The target is a bacterial histidine phosphatase family protein.

Target sequence: MKELCLVRHAKSSWKYPKLDDFERPLNKRGQKNAPFMGKILHQLEFTPDLIITSPASRAAMTARIFAFEIKYPLESILYLSSVYESNERNLIQLLRELDDNLEKIMLVGHNPALTHLANNIGDYPISNLPTSGVFCVALGITSWSGIKNNAGKLKYFEFPKKHA

Starting minibinder sequence: QDLLYYLYFIVHGFKDESFFDYEFEGLYEEISKKFGLSEEEIKKAVRKLAKEVKKEGFVPQEISYEEFKKIAKKLGIV

All structures and binding effects described here are computed predictions, and none should be taken as a laboratory result.

## Variant 1: position 63

The binder's isoleucine 63 goes to threonine. The isoleucine sits in a loop and only grazes target Glu75.

This variant is predicted to bind far worse than the starting design, which remains the baseline. The model finds no reliable binding pose. Such a marginal contact cannot explain that, so the isoleucine may help hold the binder's own shape.

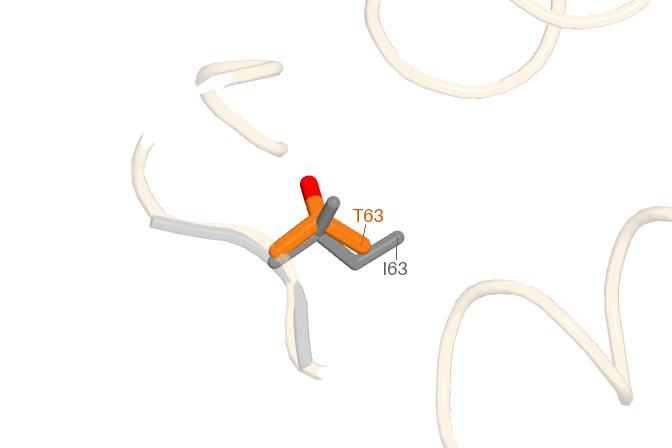
Isoleucine 63 to threonine on the earlier pose, with old side chains gray, new ones orange and target residues blue, though none is near enough to appear here. The close-ups each come from a single predicted structure, whose polar contacts are dashed; the text counts only contacts that most of the models share.

## Variant 2: position 5

In the binder's first helix, tyrosine 5 goes to arginine. The tyrosine rests against target Phe68.

The modelled interface improves, making this the new baseline. Arg5 still packs on Phe68, adds a hydrogen bond to its backbone and reaches target Lys71. That bond plausibly outweighs both the nearby positive charge of Lys71 and a lost contact between binder Glu23 and target Pro25.

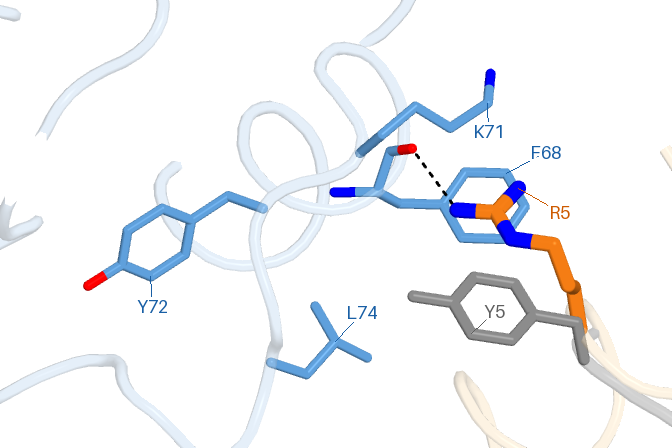
Tyrosine 5 to arginine, with target Phe68, Lys71, Tyr72 and Leu74.

## Variant 3: positions 9 and 61

The swaps are phenylalanine 9 to leucine and glutamine 61 to glutamate. Phe9, in the first helix, packs against target Met61, Arg64, Ile65, Phe68 and Leu74, with a backbone hydrogen bond to Arg64. The loop glutamine brushes target Leu74 and Glu75.

Predicted binding is much worse. Leu9 loses Met61, Leu74 and the hydrogen bond, and binder His12 lets go of Arg64, though a few contacts form elsewhere. Leucine probably underfills this largely hydrophobic site, but the new glutamate near Glu75 may also hurt.

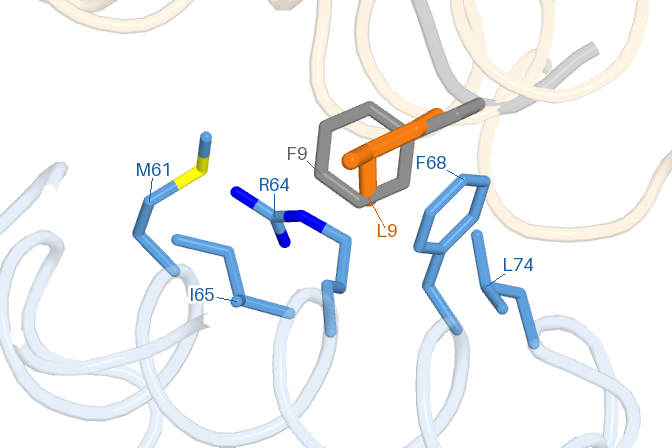
Phenylalanine 9 to leucine, with target Met61, Arg64, Ile65, Phe68 and Leu74.

## Variant 4: positions 9 and 62

This variant pairs phenylalanine 9 to valine with glutamate 62 to arginine. Phe9 fills the site just described, while Glu62, in a loop, skims target Glu75.

The modelled interface deteriorates sharply, leaving no dependable pose. Valine is smaller still than leucine and likely cannot span the site, although the charge reversal is not tested separately.

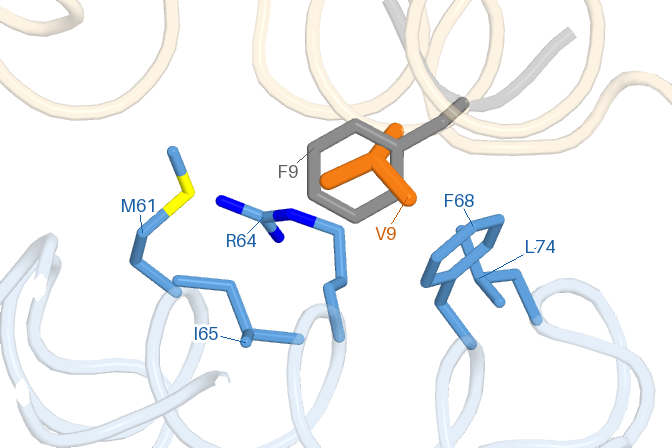
Phenylalanine 9 to valine, with target Met61, Arg64, Ile65, Phe68 and Leu74.

## Variant 5: positions 5 and 9

Arginine 5 goes to leucine and phenylalanine 9 to tryptophan. Both original residues touch target Phe68, and the arginine hydrogen-bonds to its backbone.

The variant is predicted to bind far worse, and its placement is uncertain. Leucine's side chain cannot make that bond, and tryptophan may be too bulky. Either could be responsible.

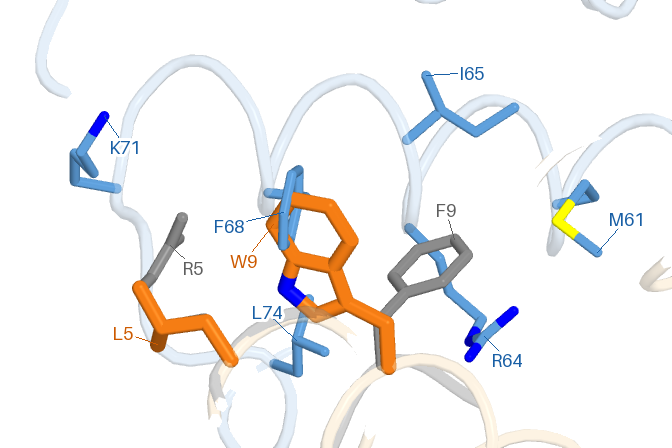
Phenylalanine 9 to tryptophan and arginine 5 to leucine on the earlier pose, with target Met61, Arg64, Ile65, Phe68, Lys71 and Leu74.

## Variant 6: positions 10 and 24

Here the swaps are isoleucine 10 to aspartate and phenylalanine 24 to asparagine. Ile10, in the first helix, hardly reaches target Arg64. Phe24, in the second, leans on target Met61.

Modelled binding falls steeply, with no trustworthy pose. Two hydrophobic side chains become polar at once, which may disturb the binder's fold as much as its interface.

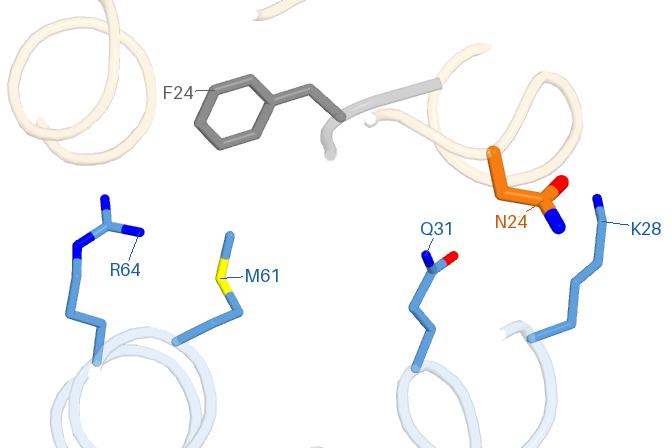
Phenylalanine 24 to asparagine on the earlier pose, with target Lys28, Gln31, Met61 and Arg64.

## Variant 7: positions 22 and 23

In the second helix, tyrosine 22 goes to tryptophan and glutamate 23 to aspartate. The tyrosine lies against target Tyr16, Leu19 and Pro25, and the glutamate against target Met61.

This pair is predicted to bind worse. Trp22 makes no lasting contact, and Asp23 only grazes target Gln31. Both swaps preserve the general chemistry, which suggests that shape and reach matter here.

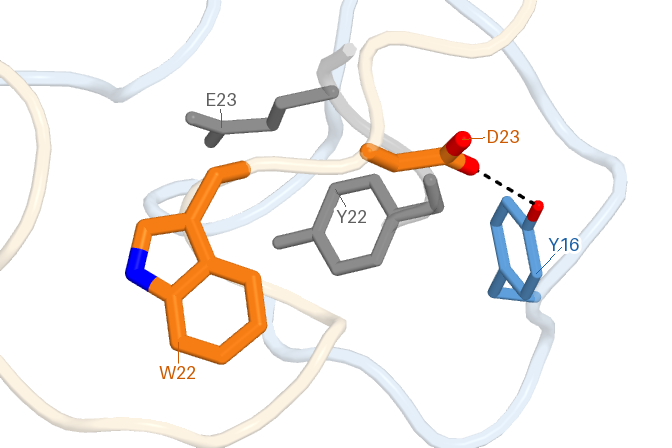
Tyrosine 22 to tryptophan and glutamate 23 to aspartate, overlaid on the new pose with target Tyr16.

## Variant 8: positions 5 and 15

Arginine 5 goes to lysine and lysine 15 to alanine. Arg5 holds target Phe68, while Lys15, in a loop, hydrogen-bonds to target Ser57.

The modelled interface deteriorates badly. Both hydrogen bonds disappear, and Lys5 only brushes Phe68. Binder Phe14 picks up target Met61 as Phe9 loses it. Positive charge alone seems insufficient at position 5, although the alanine may share the blame.

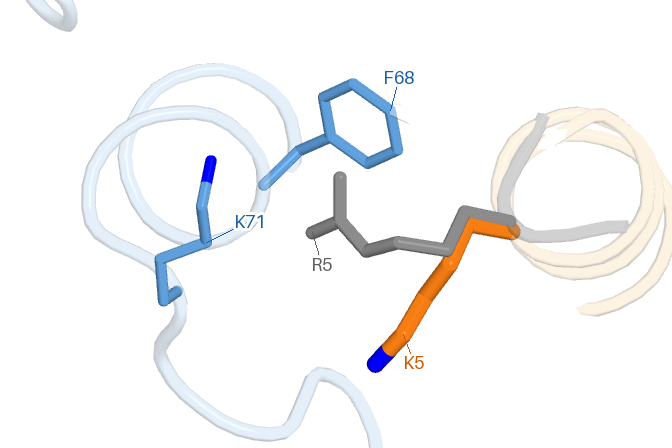
Arginine 5 to lysine, with target Phe68 and Lys71.

## Variant 9: positions 6 and 10

Tyrosine 6 goes to lysine and isoleucine 10 to glutamate, both in the first helix. Tyr6 packs against target Phe68, and Ile10 lies at the edge of target Arg64.

Binding is predicted to be far worse, and the model cannot settle on a pose. Losing an aromatic partner for Phe68 is one plausible cause, and a charge at position 10 is another.

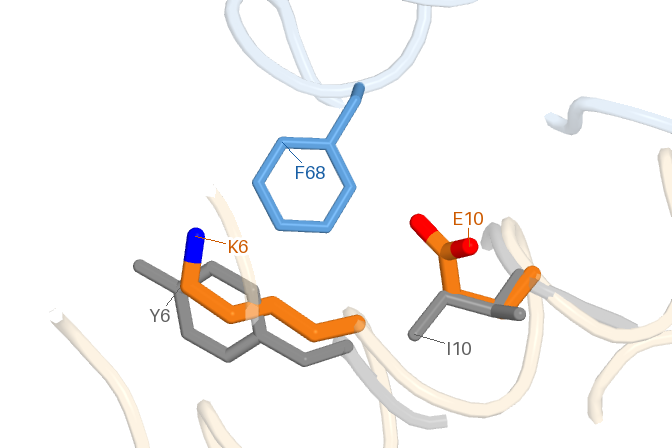
Tyrosine 6 to lysine and isoleucine 10 to glutamate on the earlier pose, with target Phe68.

## Variant 10: positions 10 and 65

The swaps are isoleucine 10 to valine and tyrosine 65 to phenylalanine. Ile10 lightly touches target Arg64, and Tyr65, in the fourth helix, does the same to target Glu75.

This variant is predicted to bind better, and both swaps join the baseline. Val10 stays peripheral and Phe65 has no persistent contact. Elsewhere, binder Glu25 forms a salt bridge with target Lys28, and binder Gly26 makes a backbone hydrogen bond to target Gln31. Binder Phe19 replaces Phe24 against target Met61. The benefit looks indirect, perhaps from a resettled second helix, and cannot be assigned to either swap.

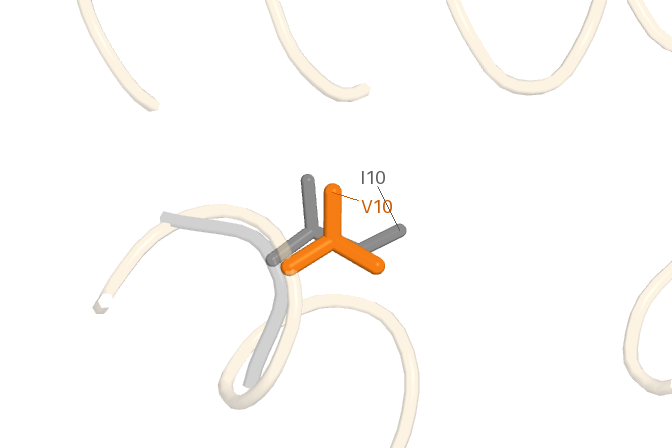
Isoleucine 10 to valine, with no target residue close enough to draw.

## Variant 11: positions 27 and 62

Leucine 27 goes to arginine and glutamate 62 to histidine. Leu27, in the second helix, grazes target Gln31, and Glu62 grazes target Glu75.

The modelled interface deteriorates. Arg27 brushes target Pro35, Ile65, Phe68 and Glu69 without gripping any, and His62 remains marginal. Binder Phe19 loses target Met61, so firm packing may have been traded for glancing contacts.

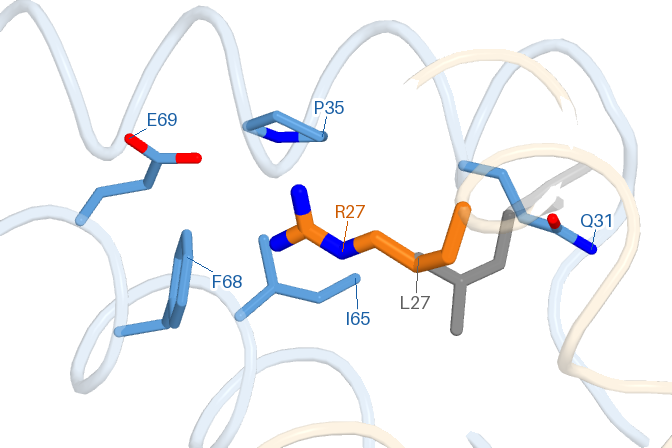
Leucine 27 to arginine, with target Gln31, Pro35, Ile65, Phe68 and Glu69.

## Variant 12: positions 23 and 63

This variant combines glutamate 23 to tyrosine with isoleucine 63 to valine. Glu23 packs on target Met61, while Ile63 skims target Glu75.

Predicted binding drops a long way. Tyr23 lies on target Pro25 instead, and binder Phe19 also leaves Met61. Val63 remains peripheral, while binder Ser64 gains contact with Glu75. The ring may sit poorly at position 23, but trimming position 63 could contribute too.

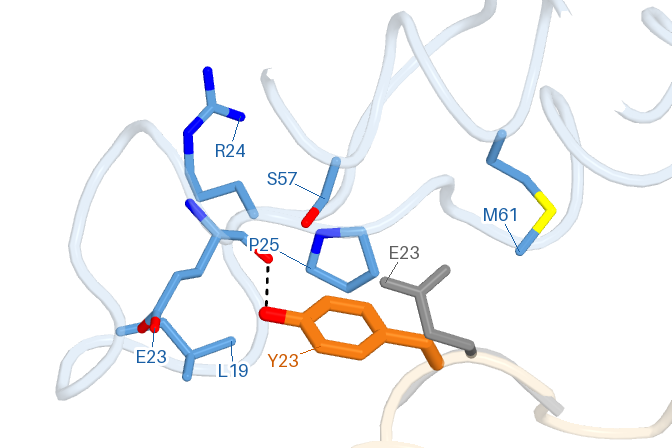
Glutamate 23 to tyrosine, with target Leu19, Glu23, Arg24, Pro25, Ser57 and Met61.

## Variant 13: position 22

The only swap is tyrosine 22 to glutamate, replacing the ring that covers target Tyr16, Leu19 and Pro25.

It is predicted to bind much worse. Glu22 scarcely reaches Tyr16, and binder Phe19 and Glu23 both lose target Met61. A carboxylate is a poor match for this nonpolar patch. Since tryptophan also misses it, tyrosine's particular fit probably helps position the helix.

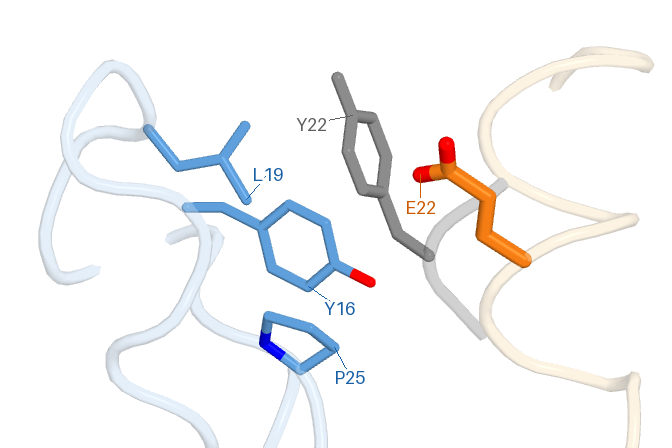
Tyrosine 22 to glutamate, with target Tyr16, Leu19 and Pro25.

## Variant 14: position 23

Glutamate 23 goes to alanine on its own. The glutamate rests on target Met61.

The modelled interface deteriorates severely. Ala23 makes only faint contact with target Gln31 and Met61. Glutamate's length or charge appears to matter, though one lost packing contact hardly accounts for so large an effect.

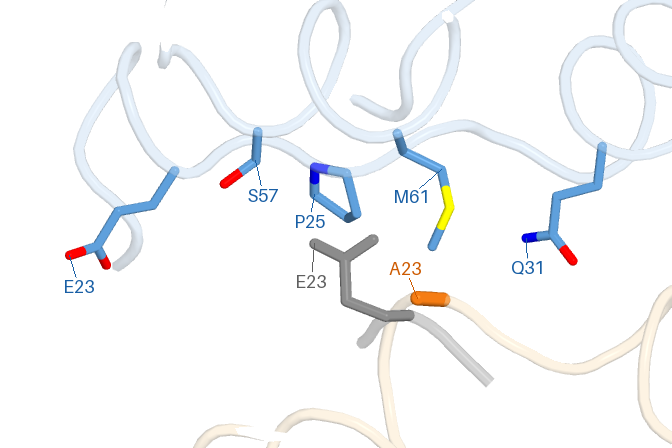
Glutamate 23 to alanine, with target Glu23, Pro25, Gln31, Ser57 and Met61.

## Variant 15: position 1

At the binder's N-terminus, glutamine 1 goes to methionine. In the baseline, the glutamine has no stable target contact.

The variant is predicted to bind worse. Met1 just brushes target Phe68 and Lys71, and these contacts offer no clear explanation.

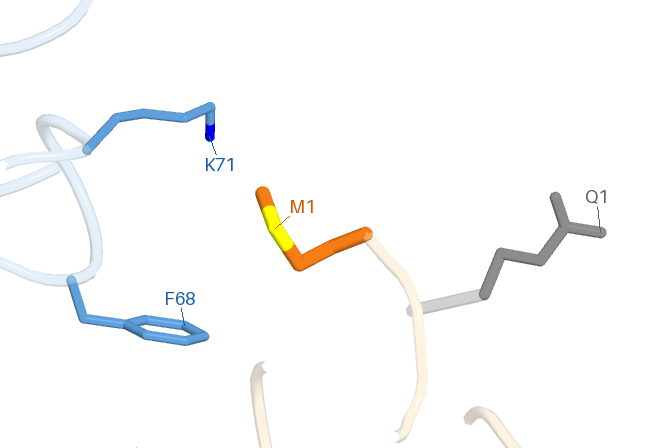
Glutamine 1 to methionine, overlaid on the new pose with target Phe68 and Lys71.

## Variant 16: position 9

Phenylalanine 9 goes to aspartate, with no other swap. The ring occupies the site between target Met61, Arg64, Ile65, Phe68 and Leu74.

Modelled binding is far worse, and no convincing pose emerges. Aspartate could in principle pair with Arg64, but it likely leaves the site underfilled and puts a charge among hydrophobic neighbors.

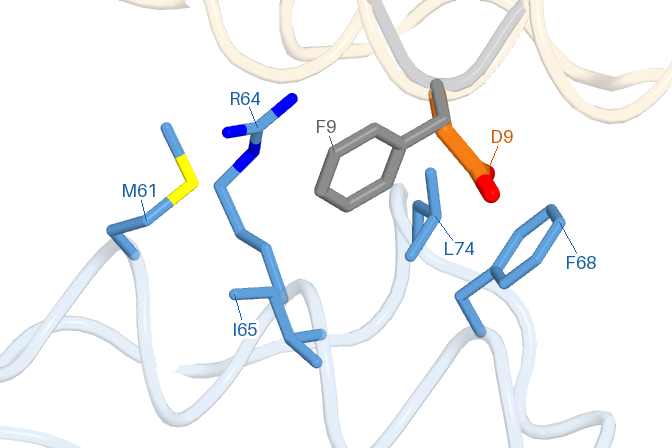
Phenylalanine 9 to aspartate on the earlier pose, with target Met61, Arg64, Ile65, Phe68 and Leu74.

## Variant 17: positions 26 and 61

Glycine 26 goes to valine and glutamine 61 to arginine. Gly26, in the second helix, makes a backbone hydrogen bond to target Gln31. Gln61 lightly touches target Leu74, Glu75 and Tyr79.

The modelled interface improves, and both swaps enter the baseline. Val26 keeps the bond and packs against target Lys28, Gln31 and Lys32, whose side chains have nonpolar stems. Arg61 settles on Tyr79. Either gain could help, and together they apparently outweigh binder Phe19 and Glu23 leaving target Met61. That also suggests Glu23 offers something beyond this contact.

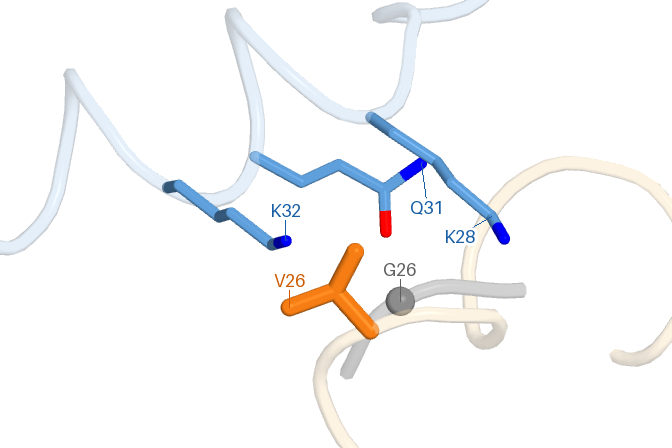
Glycine 26 to valine, with target Lys28, Gln31 and Lys32.

## Variant 18: position 5

Arginine 5 goes to leucine, this time alone. The arginine packs on target Phe68 and hydrogen-bonds to its backbone.

The result is predicted to bind far worse, with no reliable pose, so the baseline stands. Leucine lacks both the hydrogen-bond donor and the long, flat shape shared by arginine and the original tyrosine, which may explain the loss.

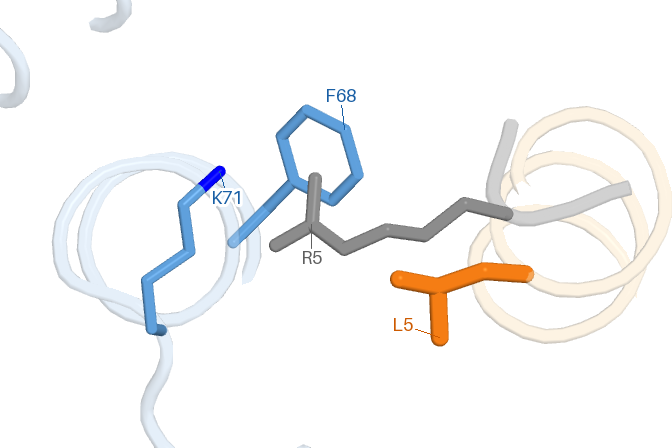
Arginine 5 to leucine, with target Phe68 and Lys71.

## What the predictions favor

The best design is variant 17, predicted to bind far better than the start and modelled with a confident interface. It carries tyrosine 5 to arginine, isoleucine 10 to valine, glycine 26 to valine, glutamine 61 to arginine and tyrosine 65 to phenylalanine.

Final sequence: QDLLRYLYFVVHGFKDESFFDYEFEVLYEEISKKFGLSEEEIKKAVRKLAKEVKKEGFVPREISFEEFKKIAKKLGIV

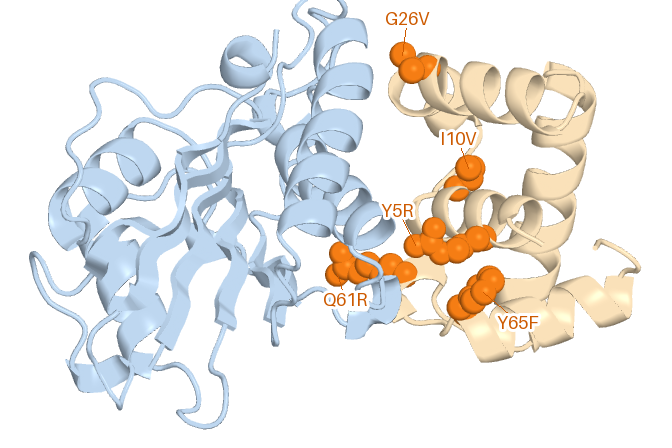
The final complex, with the target pale blue, the binder pale orange and the changed side chains as orange spheres.

The predictions favor a first helix that covers the target's largely hydrophobic patch of Met61, Arg64, Ile65, Phe68 and Leu74. Binder Phe9 fills its center, while Arg5 and Tyr6 hold Phe68. Binder Tyr8 and His12, never swapped, pack on Leu74 and hydrogen-bond to target Glu75 and Arg64, respectively.

On the second helix, the models favor Tyr22 over the target's Tyr16, Leu19 and Pro25, an acidic Glu25 opposite target Lys28, and a compact hydrophobic Val26 beside target Gln31 and Lys32. Binder Arg61 and Ser64 extend the interface to target Tyr79 and Glu75.

The clearest things to avoid, each predicted to be costly alone, are leucine at binder position 5, aspartate at 9, glutamate at 22, alanine at 23 and threonine at 63. Paired swaps also argue, less firmly, against resizing Phe9 or putting a negative charge at position 10.